# Fitting a nanobody to a helical face of a DUF4326 domain-containing protein

This site on a DUF4326 domain-containing protein mixes nonpolar side chains with amides and charged groups, mostly on helices. A binder has to cover the nonpolar surface while supplying partners for the polar groups it takes away from water. The structures and binding outcomes here all come from computation rather than experiment.

Target sequence, possibly one domain of the protein: MKIMSLGDDTNALLGVSARPIIIVNKHHGKSGEYIGRGSPLGNPFVIGKHGTREQVIAKYKVWLQEQIDKGNPVVLDELNRLGNKAIDEKGLALQCFCYPKPCHGEVIKEKLVKAMYNYFVENLKG

Starting nanobody (VHH): QVQLVETGGGLVQPGGSLRLSCTASGYDFLLRNMNWVRQAPGKGLEWLSGIKANGTKTYYVDSVKGRFTISRDNAKNTLYLQMNSLQPDDTAVYFCARGDGFYTPRITLGYWGQGTQVTVSS

Numbering is sequential along each chain, not by an antibody scheme. Each variant is compared with the parent, meaning the best design up to that point.

## R32Y

Swapping Arg32 in CDR1 for tyrosine is predicted to be neutral. The arginine forms a salt bridge with target Asp88, hydrogen-bonds to Asn84 and rests against Ile87. Tyrosine keeps the Ile87 contact and the bond to the Asn84 backbone, and meets Asp88 with a hydrogen bond. Binder Lys52 also gains a salt bridge with target Glu122, which may offset the lost charge pair. The parent stays.

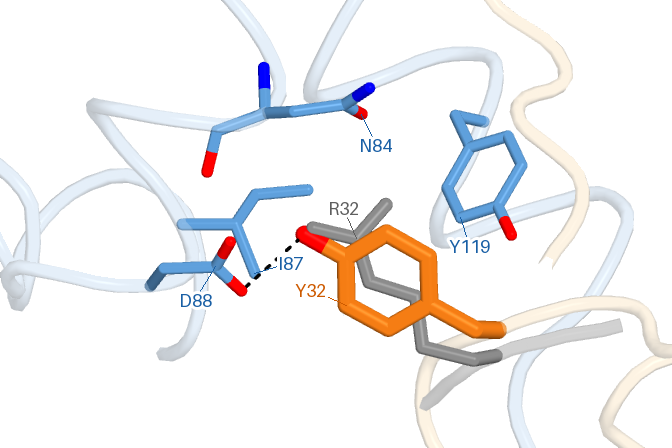
R32Y, with the old side chain in gray, the new one in orange, and target Asn84, Ile87, Asp88 and Tyr119 in blue. Only one of the repeated predictions is pictured each time, with dashes for its possible hydrogen bonds; the text goes by what most predictions agree on, which may be fewer bonds.

## D100M

Methionine in place of CDR3 Asp100 is predicted to destabilize the complex. The aspartate lies against target Asn84 and hydrogen-bonds to it through the binder's main chain. A long nonpolar side chain may suit this polar spot poorly, but the variant cannot be placed reliably enough to tell.

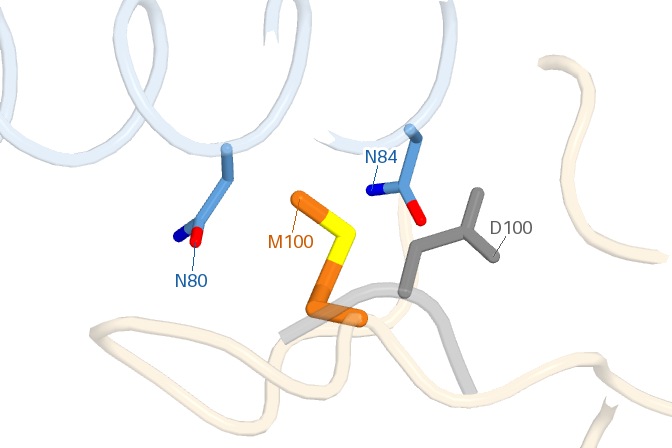
D100M beside target Asn80 and Asn84.

## N54D

This CDR2 swap is predicted to leave stability about the same. Binder Asn54 contacts target Asn123, Leu124 and Lys125, whereas aspartate engages Gly126 at the end of the chain. Binder Arg106 also loses its salt bridge with target Asp77. The new contacts seem to roughly replace the old, and Asn54 is retained.

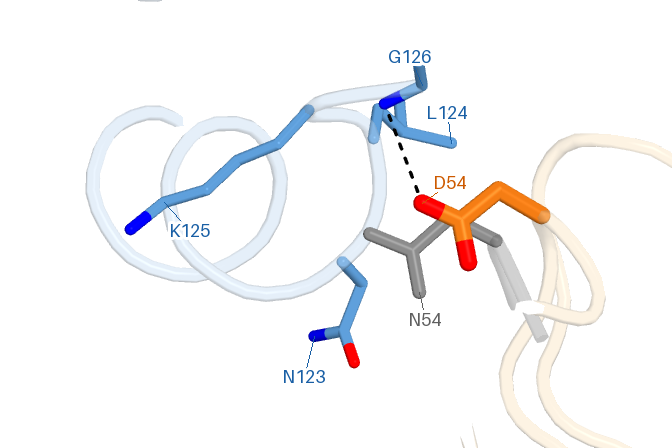
N54D with target Asn123, Leu124, Lys125 and Gly126.

## A53G

Trimming CDR2 Ala53 to glycine is predicted to stabilize the complex greatly. Alanine simply leans on target Asn123, while glycine makes a backbone hydrogen bond to it. CDR1 adjusts too: the Asn33 backbone bonds to target Asn123, Leu30 reaches target Leu124, and Arg32 meets target Tyr119. The cost is the hydrogen bonds from binder Leu31 to target Tyr119 and from binder Arg32 to the target's Asn84 backbone.

Removing the methyl probably lets the loops settle closer around Asn123, although glycine's wider range of backbone angles could also help. This variant becomes the parent.

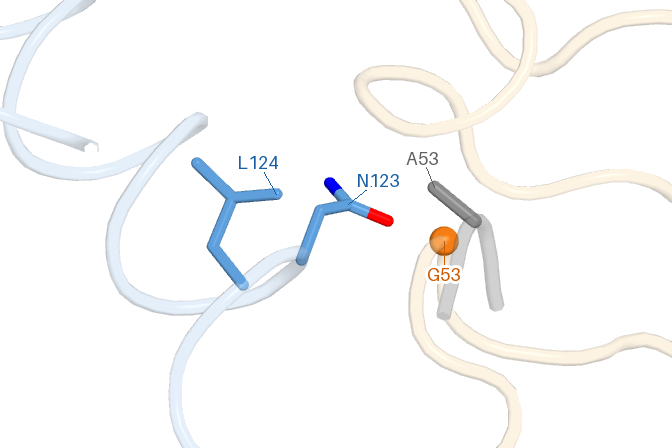
A53G next to target Asn123 and Leu124.

## T108F

Phenylalanine at CDR3 position 108 is predicted to be deleterious. Both the original threonine and the new ring only graze target Asn80, so the contacts do not explain the loss.

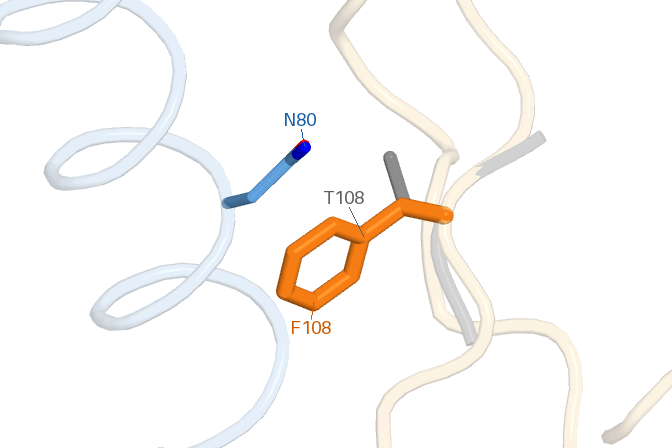
T108F near target Asn80.

## R32Y on the Gly53 parent

The same tyrosine swap, now alongside Gly53, is predicted to destabilize the complex severely. In this parent, Arg32 lies across target Ile87 and Tyr119 while bonding to Asn84 and Asp88. The tyrosine variant has no dependable binding geometry. Perhaps the adjusted loops leave less room for a rigid ring than the starting design does. A swap that is neutral in one background needs checking again in another.

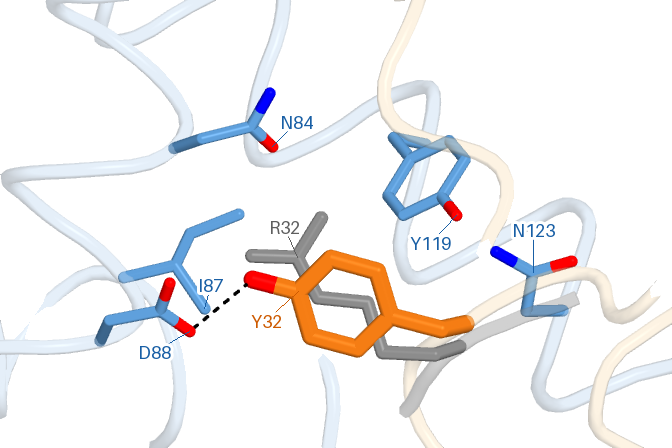
R32Y among target Asn84, Ile87, Asp88, Tyr119 and Asn123.

## F102L

Replacing CDR3 Phe102 with leucine is predicted to be beneficial. Leucine keeps the backbone hydrogen bond to target Asn80 and the packing against Gly83, Ile87, Ala115 and Tyr119, but no longer presses on Asn80 and Asn84. The smaller side chain plausibly fills the nonpolar patch without crowding those amides. Leu102 joins Gly53 in the parent.

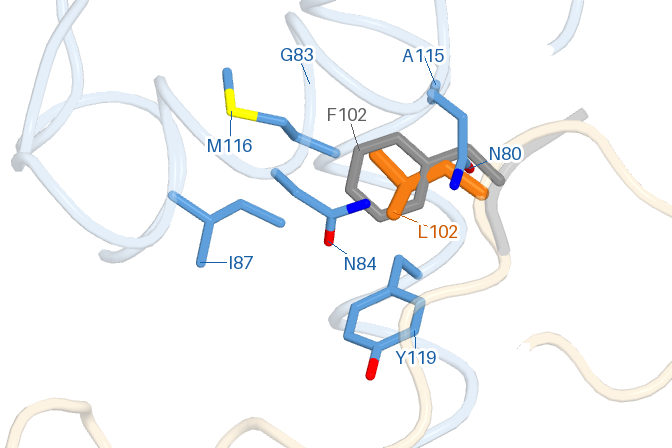
F102L with target Asn80, Gly83, Asn84, Ile87, Ala115, Met116 and Tyr119.

## R98I

Isoleucine in place of CDR3 Arg98 is predicted to be strongly deleterious. The salt bridge with target Asp88 disappears, and the short, uncharged replacement hardly reaches that residue. The nanobody shifts, and its Leu30, Asn33 and Lys52 lose contacts with target Leu124, Asn123 and Glu122, respectively. This suggests that the charge pair helps position the whole binder.

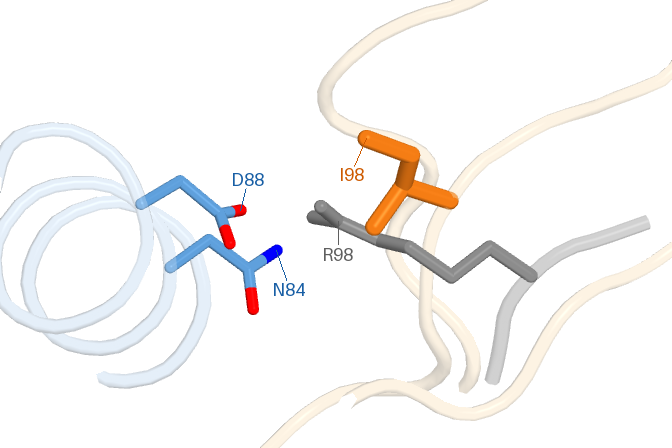
R98I facing target Asn84 and Asp88.

## Y111T

At the end of CDR3, exchanging Tyr111 for threonine is predicted to be neutral. Tyrosine only brushes target Asp88, and threonine makes no lasting contact, so there appears to be little at stake. The swap is not carried forward.

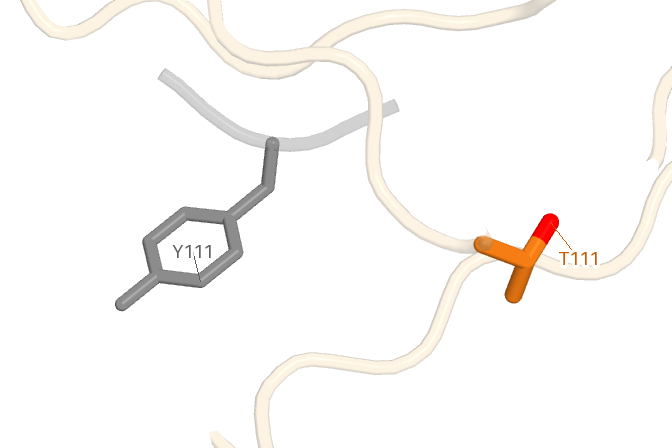
Y111T, with the old binder laid onto the new pose and no target residue close enough to draw.

## G53A

Restoring alanine at binder position 53 is predicted to destabilize the complex sharply. The backbone hydrogen bond from this position to target Asn123 goes, as do the packing of binder Leu30 and Leu31 against target Leu124 and Phe120, and the salt bridge from binder Asp28 to target Arg19. Other contacts return, including binder Arg106 with target Asp77, but evidently do not compensate. The preference for glycine holds in both directions.

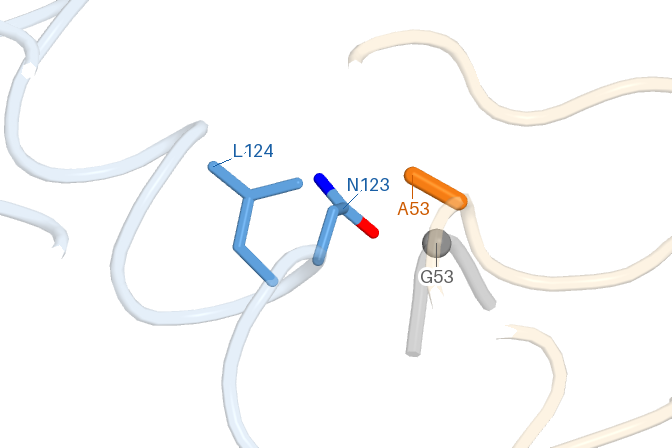
G53A beside target Asn123 and Leu124.

## D100S

Serine at CDR3 position 100 is predicted to be highly deleterious. The parent's Asp100 rests on target Asn84, with backbone hydrogen bonds to Asn80 and Asn84, while the variant yields no trustworthy model of the complex. Since both methionine and the small, polar serine fare worse, bulk alone is an unlikely explanation. Aspartate may help hold the loop in the shape those bonds need.

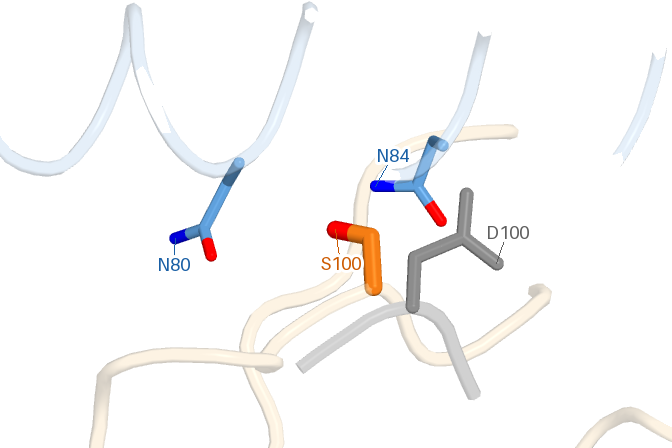
D100S with target Asn80 and Asn84.

## D28R

Reversing the charge of CDR1 Asp28 is predicted to destabilize the complex. Aspartate pairs with target Arg19 and Lys90, whereas arginine only skims Leu13 and Gly15. Further away, binder Asp100 loses its bond to target Asn80 and binder Leu102 leaves target Ala115, though some polar contacts form elsewhere. The likely problem is a positive side chain facing an already positive patch.

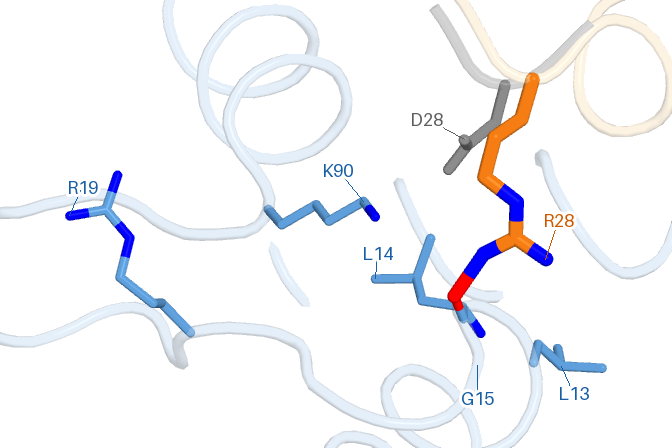
D28R near target Leu13, Leu14, Gly15, Arg19 and Lys90.

## Y103F

Changing CDR3 Tyr103 to phenylalanine is predicted to stabilize the complex. Tyrosine touches target Ile68, Leu76, Leu79, Lys111 and Ala115, and hydrogen-bonds to the Lys111 backbone. Phenylalanine gives up that bond and the Ile68 and Leu76 contacts, adds packing against Asn80 and Leu112, and keeps its backbone bond to Asn80.

A buried hydroxyl must repay the cost of leaving water, and the ring may seat better without it. Phe103 is carried forward with Gly53 and Leu102.

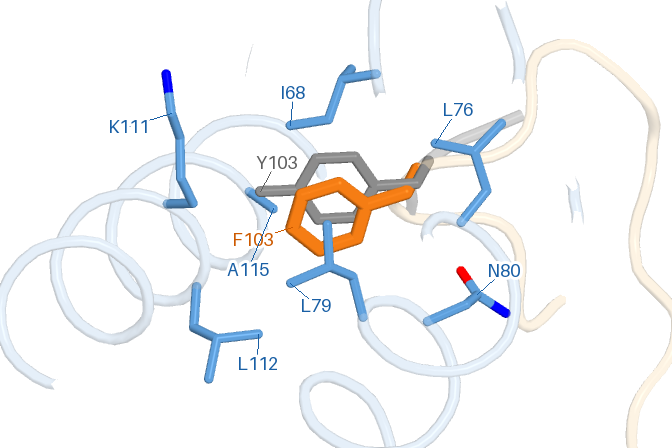
Y103F among target Ile68, Leu76, Leu79, Asn80, Lys111, Leu112 and Ala115.

## G99T

Threonine in place of CDR3 Gly99 is predicted to be strongly deleterious. The glycine backbone hydrogen-bonds to target Tyr119, but threonine holds no persistent target contact. Binder Arg32 also comes off Tyr119, and binder Asn33 and Asn54 lose bonds to target Asn123 and Leu124. New contacts from binder Gly101 and Pro105 suggest that the loop rearranges to accommodate the branched side chain.

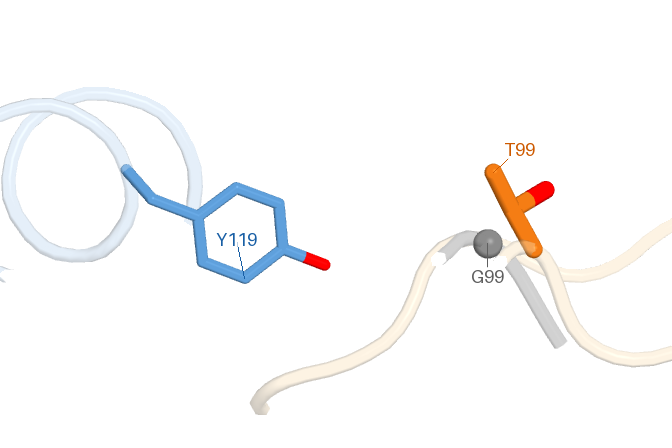
G99T next to target Tyr119.

## G99M

With methionine at position 99, the swap is likewise predicted to destabilize the complex greatly. The bond to target Tyr119 is again lost, along with the backbone bonds from binder Asn33 and Gly53 to target Asn123. Added packing against target Ile68 and Leu76 does not make up for it. Branched and flexible side chains both do badly, which points to a need for glycine's size or backbone freedom.

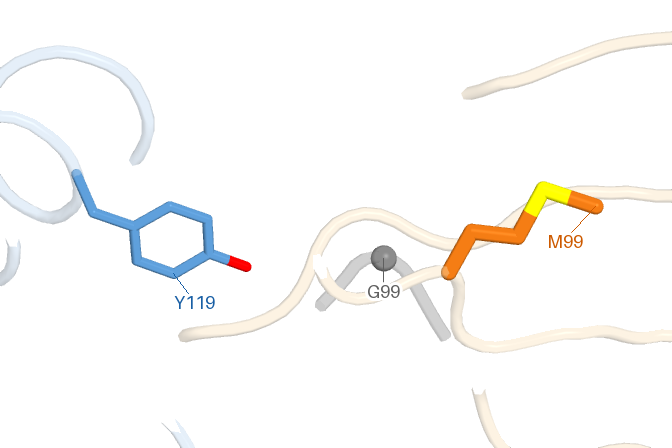
G99M next to target Tyr119.

## R98Y

Swapping binder Arg98 for tyrosine is predicted to be severely deleterious. Tyrosine cannot reproduce the salt bridge with target Asp88, and no reliable bound arrangement emerges. Together with the isoleucine result, this suggests that the position needs a positive charge with long reach.

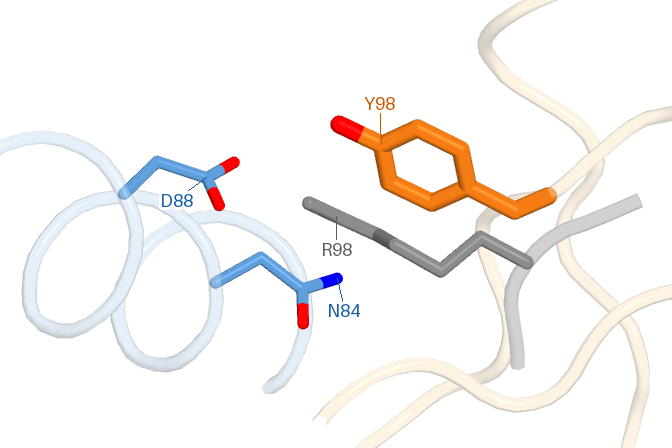
R98Y facing target Asn84 and Asp88.

## F103R

Arginine in place of binder Phe103 is predicted to destabilize the complex by a wide margin. The ring sits in largely nonpolar surroundings that include target Leu79, Leu112 and Ala115. The variant's placement is too uncertain to assign contacts, but burying a charge there would probably be costly.

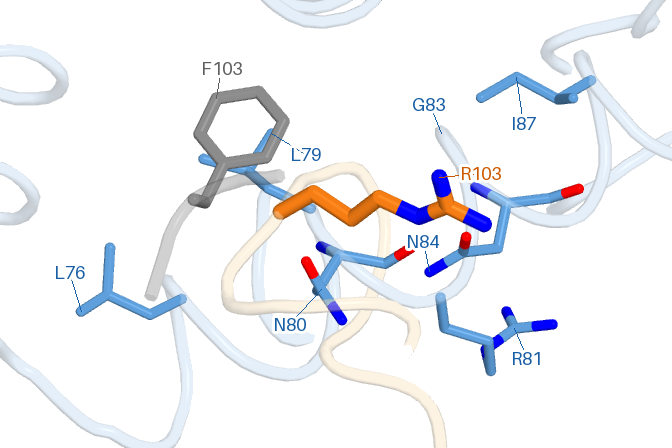
F103R laid onto the earlier design's pose, with target Leu76, Leu79, Asn80, Arg81, Gly83, Asn84 and Ile87.

## What this target wants from a binder

The best design in the series is A53G/F102L/Y103F, which has a confidently modelled interface and is predicted to form a far more stable complex than the start.

Final sequence: QVQLVETGGGLVQPGGSLRLSCTASGYDFLLRNMNWVRQAPGKGLEWLSGIKGNGTKTYYVDSVKGRFTISRDNAKNTLYLQMNSLQPDDTAVYFCARGDGLFTPRITLGYWGQGTQVTVSS

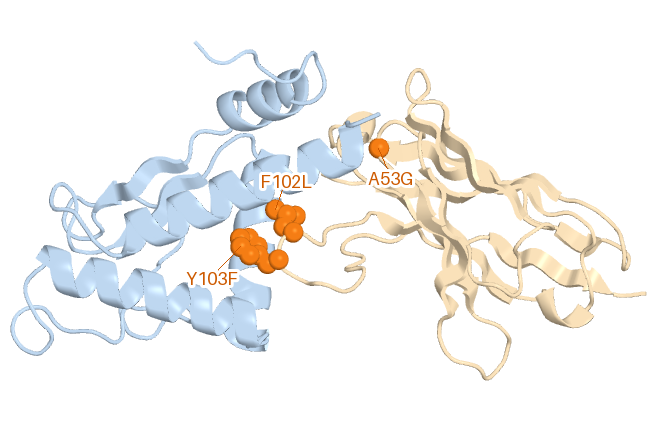
The final complex, with the target in pale blue, the binder in pale orange and the A53G/F102L/Y103F changes as orange spheres.

The predictions favor nonpolar side chains in the middle of CDR3. Binder Leu102 fits against target Gly83, Ile87, Ala115, Met116 and Tyr119, and binder Phe103 against target Leu79, Leu112 and Ala115. Phenylalanine at 102 and tyrosine at 103 are less suitable, and arginine at 103 much less so.

Around that core, they favor complementary charges: binder Arg98 and Arg32 toward target Asp88, and binder Asp28 toward target Arg19 and Lys90. They also favor keeping the residues whose main chains do the bonding: binder Gly53 at target Asn123, binder Gly99 at target Tyr119, and binder Asp100 at target Asn80 and Asn84.

Binder positions 54 and 111 each tolerate the swap tried. The changes to avoid, on these predictions, are adding a side chain at 53 or 99, replacing Asp100, removing or reversing the paired charges, and placing phenylalanine at 108.